# Designing a minibinder for a Clostridium thioredoxin

The target is a Clostridium protein annotated as a thiol-disulfide isomerase and thioredoxin, possibly one domain of it, and the binder is a 74-residue helical miniprotein.

Target sequence: MVKLNSLQEIEEYIKSNDISFLYFGNETCGVCTALLPKIIEILKRYPNIKMAYIEIDDVKLAMERYSIFTIPVILLYVEGKETIREARFISVNDVEEKLKRISTIYK

Starting binder: SKEENKKLEEEFQKILKDALKEYRKSGPSESLKIVARQYRRAQKLLPKVKDPEMAKEMRLTVELLQQIILLRSQ

The site combines the target's strand residues V78 and K81 through E86, its loop residue E79, and a helix bearing D94, E97, K98, R101, I102, T104, I105 and Y106. All structures and binding changes here are predicted by a computational model, and none is measured.

Each trial edits the current lead, the best design so far, and is compared with it. The first lead is the starting binder, which the model cannot place reliably on the target.

## Trial 1: E9→K and Q67→E

Introducing E9→K and Q67→E weakens predicted binding. The binder's helix 1 trades a negative charge for a positive one, and helix 3 gains an acid. Neither design docks convincingly, so contacts cannot explain the loss.

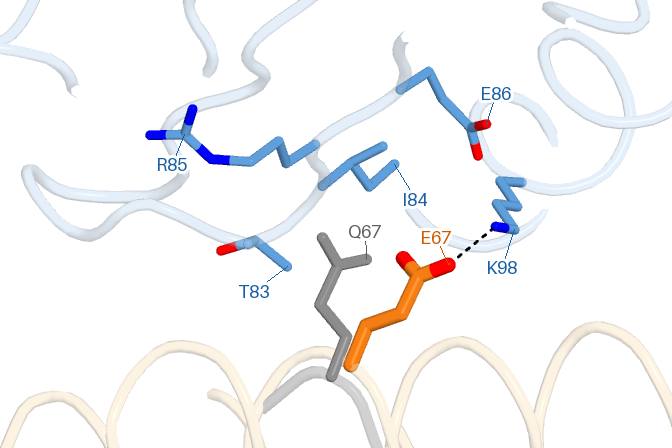
Q67→E near the target's T83, I84, R85 and E86, with the old side chain gray, the new one orange and target residues blue. Here and below, any dashes link polar atoms that lie close in one sampled model; the description keeps to bonds found in a majority of the models.

## Trial 2: E63→D and I68→K

If E63→D and I68→K are introduced, binding is expected to weaken. In the binder's helix 3, an acid shortens and a hydrophobic side chain becomes charged. The placement remains too uncertain to assign a cause.

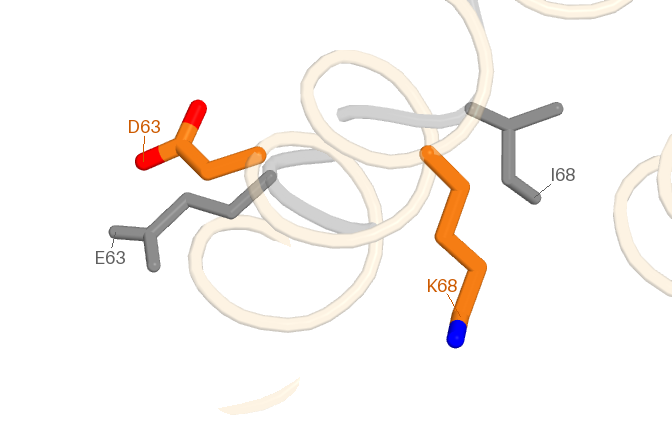
I68→K and E63→D, with the old binder laid onto the new pose and no target residue close enough to draw.

## Trial 3: Y23→F and Q67→F

Consider Y23→F with Q67→F, which worsens modelled binding. The binder loses a hydroxyl in helix 1 and a polar amide in helix 3. The more hydrophobic surface still yields no dependable docking.

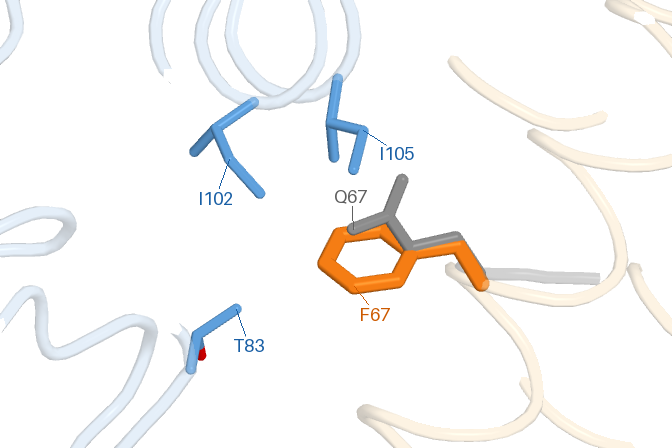
Q67→F near the target's T83, I102 and I105, with the old binder laid onto the new pose.

## Trial 4: E9→K, E63→M and I68→E

Swap in E9→K, E63→M and I68→E, and the result is a weaker predicted binder. These edits rearrange charge on helices 1 and 3, but leave no trustworthy interface to interpret. The starting binder remains the current lead.

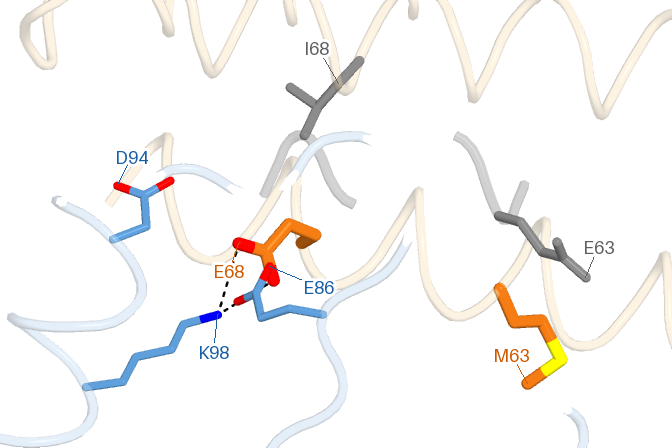
I68→E and E63→M with the target's E86, D94 and K98, the old binder laid onto the new pose.

## Trial 5: E9→R and L64→M

Under E9→R and L64→M, predicted binding is better, and a defined interface appears. The binder's M64, in helix 3, nestles among the target's I84, K98, R101 and I102. Methionine is unbranched and flexible, which may help it fit between the isoleucines and the hydrocarbon stems of the basic residues.

The binder's R9, in helix 1, lies near the target's R101, a pairing of like charges with no obvious benefit. M64 is the more plausible contributor, though the pair is not separated. Both edits carry forward.

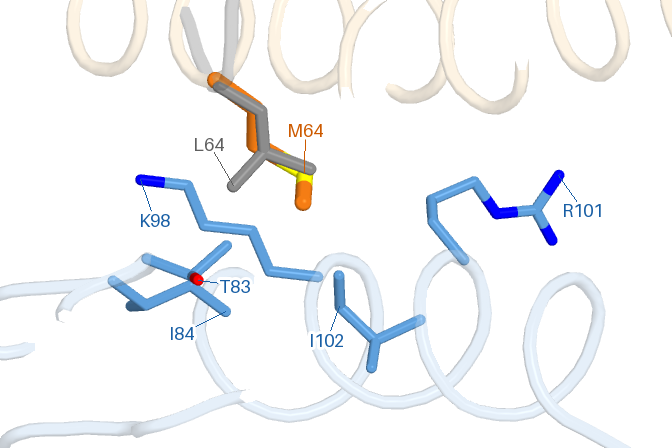
L64→M among the target's T83, I84, K98, R101 and I102.

## Trial 6: K33→A and R72→L

Making K33→A and R72→L improves predicted binding. The binder's R72, in helix 3, sits near the target's K81, and leucine may relieve that repulsion without forming a lasting contact itself. Position 33, in helix 2, stays off the interface.

Elsewhere, the binder's R24 gains a hydrogen bond to the backbone of the target's V78, while the binder's Q67 loses its hold on the target's I84 and R85 backbone. Both edits join the current lead.

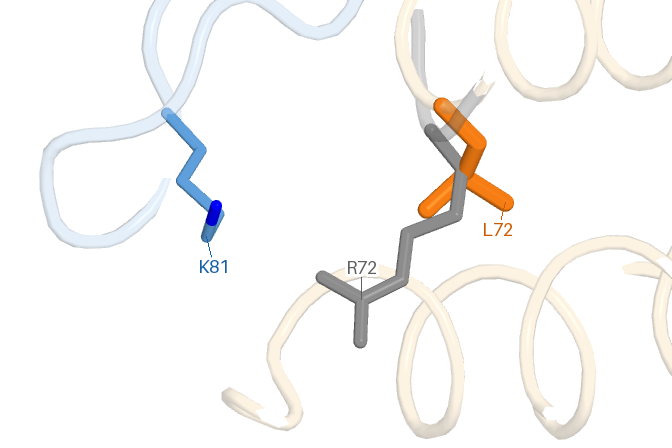
R72→L beside the target's K81.

## Trial 7: G27→P and S31→A

With G27→P and S31→A in the binder, binding is expected to improve. Neither position engages the target steadily. The binder's R24 even loses its bond to the target's V78, and its M64 loses contact with the target's R101.

Contacts therefore do not explain the gain. Proline may stiffen the loop at position 27, and alanine may stabilize helix 2 at position 31. Both are retained.

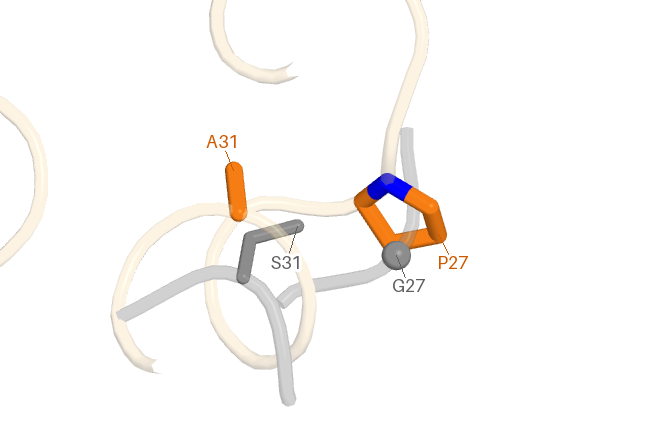
G27→P and S31→A, with no target residue close enough to draw.

## Trial 8: L60→Y and E63→K

Consider L60→Y with E63→K, which greatly worsens modelled binding. Both lie in the binder's helix 3. Like leucine, Y60 rests against the target's D94, E97 and K98, and it adds hydrogen bonds to the target's N93 and D94.

However, the binder's E63 forms a salt bridge with the target's K98, whereas K63 has no steady partner. Reversing that charge is a likely cost, although the bulkier tyrosine may also contribute. The current lead is unchanged.

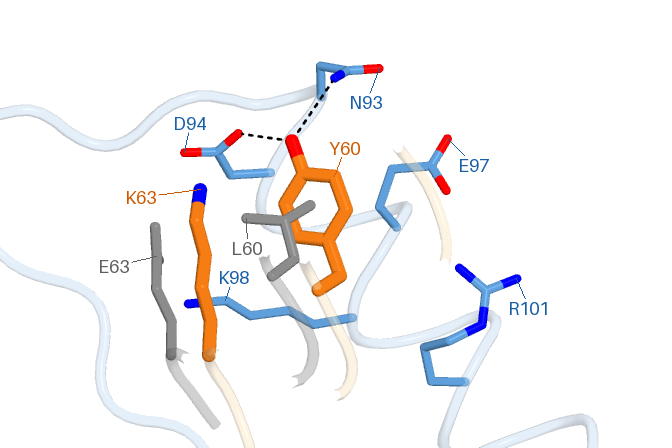
L60→Y and E63→K facing the target's N93, D94, E97, K98 and R101.

## Trial 9: Y23→F and M64→L

Swap in Y23→F and M64→L, and predicted binding ends up far weaker, with no reliable docking. In the current lead, the binder's Y23 lies against the target's K81 and E82 and hydrogen-bonds to the E82 backbone. Phenylalanine lacks the hydroxyl for that bond.

Leucine at 64 restores the branched side chain of the poorly docked early designs, and may fit less well among the target's I84, K98 and I102. Either change could be responsible, and both are discarded.

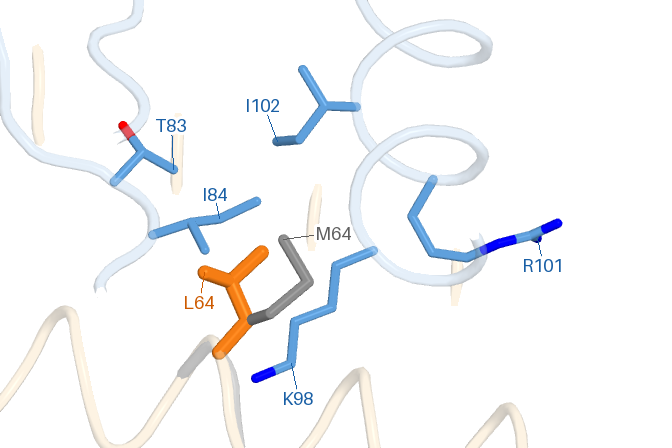
M64→L among the target's I84, K98, R101 and I102, with the variant laid onto the earlier design's pose.

## Trial 10: L20→I and E57→L

Under L20→I and E57→L, predicted binding is far worse, and the placement again becomes uncertain. The binder's L20, in helix 1, leans on the target's Y106. Isoleucine branches closer to the backbone, which may disturb that fit or the helix.

The binder's E57, in helix 3, touches the target's E97 despite their shared charge. Any relief from removing that acid is not enough to save the pair, and neither edit is kept.

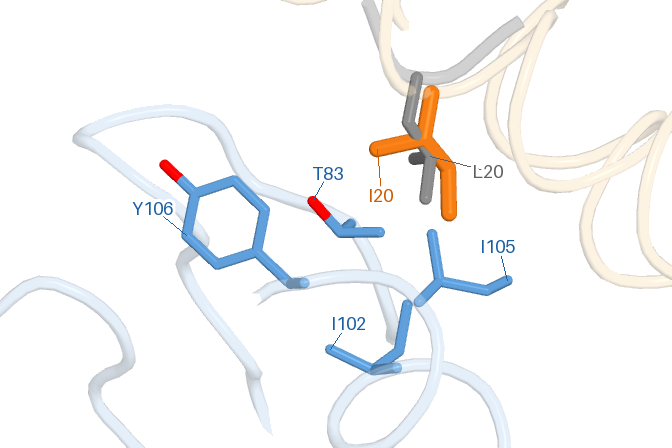
L20→I near the target's T83, I102, I105 and Y106.

## Trial 11: Y23→R

Y23→R improves predicted binding, and as a lone edit it earns the credit. Like tyrosine, the binder's R23 lies against the target's K81 and bonds to the E82 backbone. It also hydrogen-bonds to the target's V78 backbone and to T83. Arginine's long reach and multiple hydrogen-bond donors appear well suited to these strands.

Other contacts shift too. The binder's Q13 bonds to the backbone of the target's R101, its M64 regains contact with that residue, and its Q67 bonds to the target's E82. The binder's R24 loses a hydrogen bond to the target's Y106. R23 carries forward.

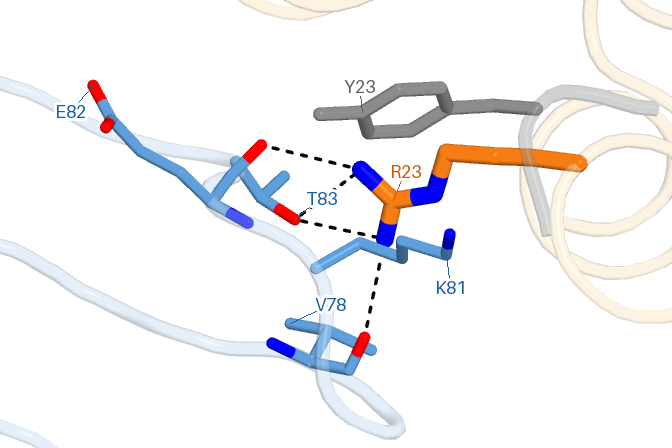
Y23→R beside the target's V78, K81, E82 and T83.

## Trial 12: R40→D, P47→A and E53→A

If R40→D, P47→A and E53→A are introduced, binding is expected to improve. None of these binder positions touches the target consistently. The binder's Q67 now rests on the target's T83, while its E63 comes near the like-charged E86 of the target.

These shifts offer little explanation. Replacing a proline in helix 2 and placing alanine in helix 3 may steady the fold, but the edits cannot be credited individually. All three enter the current lead.

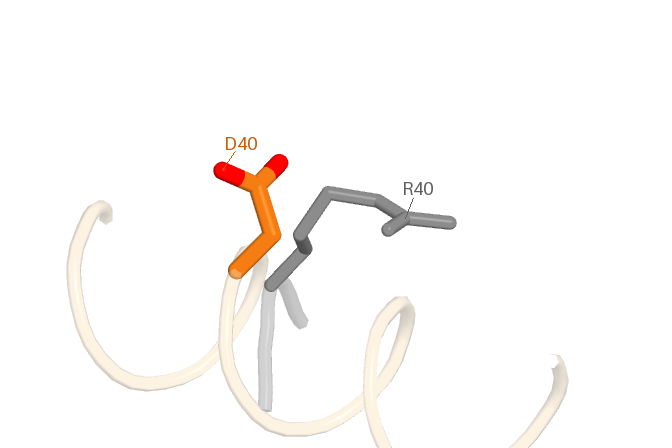
R40→D, with no target residue close enough to draw.

## Trial 13: R23→F and A31→S

Consider R23→F with A31→S, which sharply worsens modelled binding and leaves the docking unresolved. Phenylalanine cannot supply the hydrogen bonds that the binder's R23 makes to the target's V78, E82 and T83. That seems the likelier cause, though serine may also destabilize helix 2. The current lead stands.

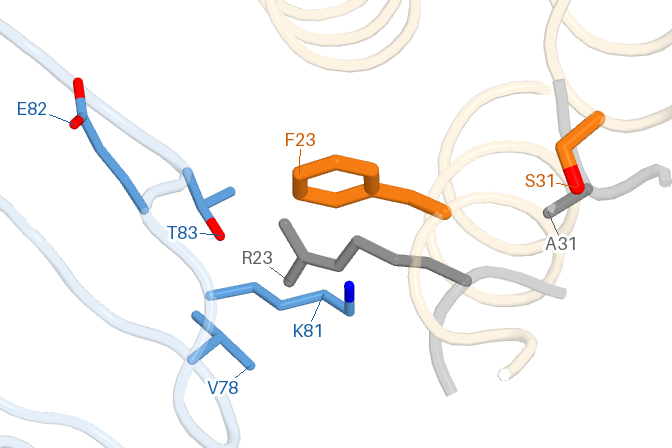
R23→F and A31→S, shown with the target's V78, K81, E82 and T83.

## Trial 14: L16→V and R23→M

Swap in L16→V and R23→M, and the result is a much weaker predicted binder with no settled position. Methionine is long and flexible like arginine, but its side chain donates no hydrogen bonds. Valine shortens the binder's L16, which covers the target's R101 and I105. Helix 1 may thus lose its grip on both the target's strands and its helix. Both edits are dropped.

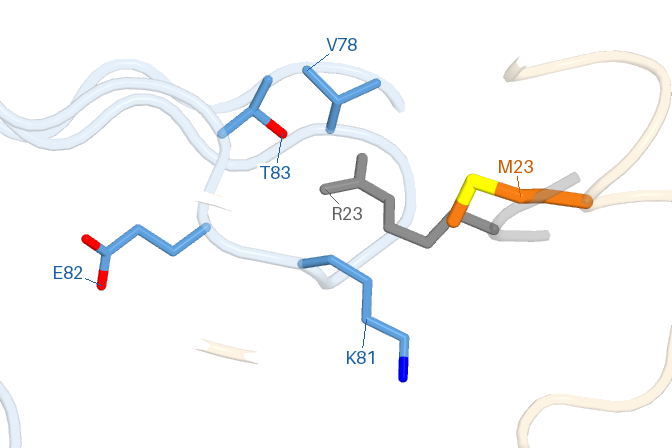
R23→M near the target's V78, K81, E82 and T83, with the variant laid onto the earlier design's pose.

## Trial 15: Q13→S and T61→I

Under Q13→S and T61→I, predicted binding is essentially unaffected. The binder's Q13 bonds to the backbone of the target's R101, whereas the shorter serine only grazes R101 and I105. Conversely, the binder's T61 just brushes the target's R101, while isoleucine sits firmly against it.

The binder's L16 also loses contact with the target's R101, and its E57 loses a salt bridge to that residue. Gains and losses may roughly cancel, and the current lead is retained.

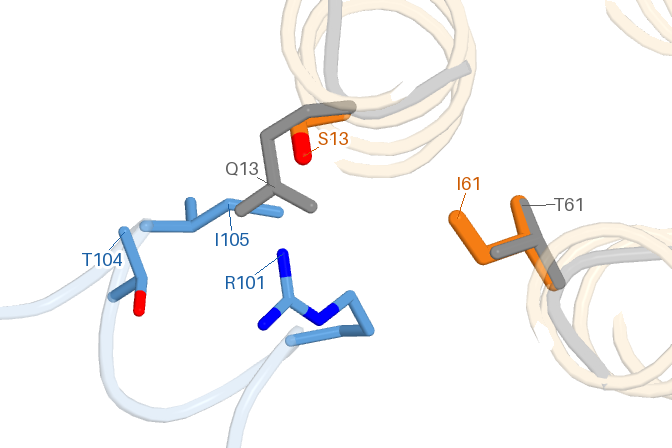
Q13→S and T61→I near the target's R101, T104 and I105.

## Trial 16: L8→D, R23→F and Q38→H

Combining L8→D, R23→F and Q38→H greatly weakens predicted binding. The binder docks differently, with its F23 against the target's F69 instead of the strands around E82. Binder positions 8 and 38 have no steady target partner in either design. Losing arginine's hydrogen bonds plausibly releases the original arrangement, although the other edits could affect the fold. None is kept.

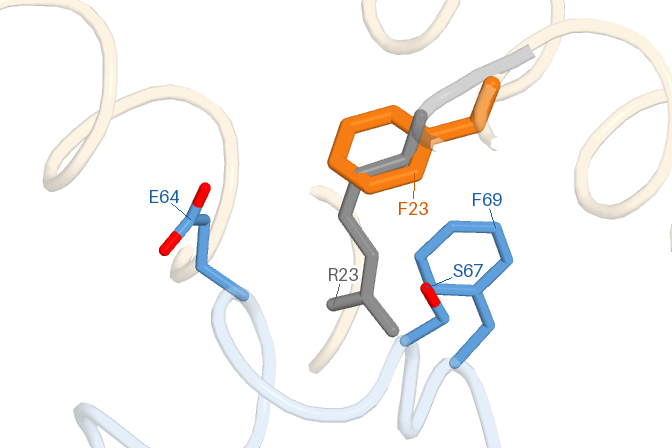
R23→F near the target's E64, S67 and F69, with the old binder laid onto the new pose.

## Trial 17: R23→T, R24→Y and E63→Q

If R23→T, R24→Y and E63→Q are introduced, binding is expected to weaken greatly, and no dependable placement survives. Threonine is polar but probably too short to replace the binder's R23. Tyrosine cannot reproduce the salt bridge from the binder's R24 to the target's E79, nor glutamine the one from the binder's E63 to the target's K98. These losses cannot be ranked separately, and the edits are rejected.

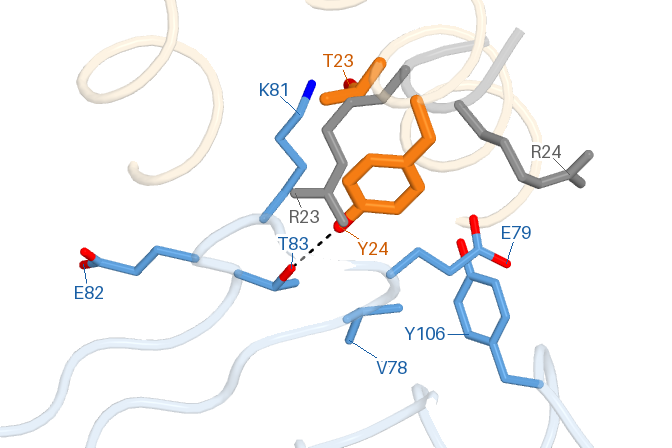
R24→Y and R23→T near the target's V78, E79, K81, E82, T83 and Y106.

## The resulting design

The best design comes from trial 12 and carries E9→R, Y23→R, G27→P, S31→A, K33→A, R40→D, P47→A, E53→A, L64→M and R72→L. Its predicted binding is far better than the starting binder's, and its interface is modelled with confidence.

Final binder: SKEENKKLREEFQKILKDALKERRKSPPSEALAIVARQYDRAQKLLAKVKDPAMAKEMRLTVEMLQQIILLLSQ

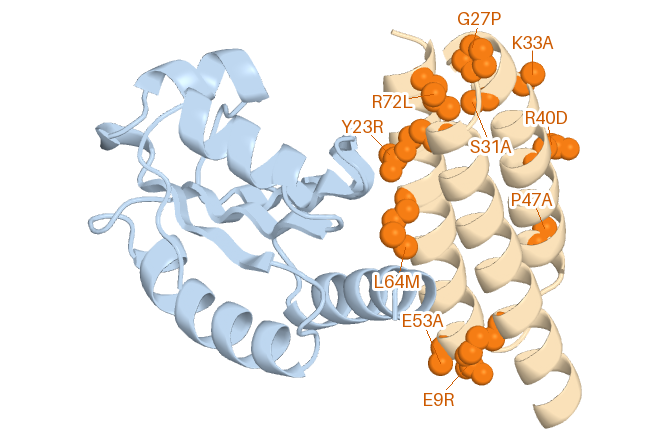
The final complex, with the target pale blue, the binder pale orange and side chains that differ from the start as orange spheres.

## What this target wants from a binder

The predictions favor a long hydrogen-bond donor at binder position 23, reaching the target's V78, E82 and T83. Arginine does best, and this is the only preference isolated by a single edit.

They also favor a hydrophobic center, with the binder's flexible M64 among the target's I84, K98, R101 and I102. Around it, the binder's L16 covers the target's R101 and I105, its L60 rests on the target's helix, and its I68 and L71 lie against the target's T83 and E82, respectively.

Complementary charges surround this center. The binder's R24, K56, E57 and E63 pair with the target's E79, D94, R101 and K98, respectively. Away from the interface, the predictions favor a proline in the loop and alanines in the helices, perhaps because they steady the fold.

On the evidence of combined edits, the predictions argue against nonpolar or short side chains at binder position 23, leucine at 64, a positive charge at 63, and probably a positive charge at 72 beside the target's K81.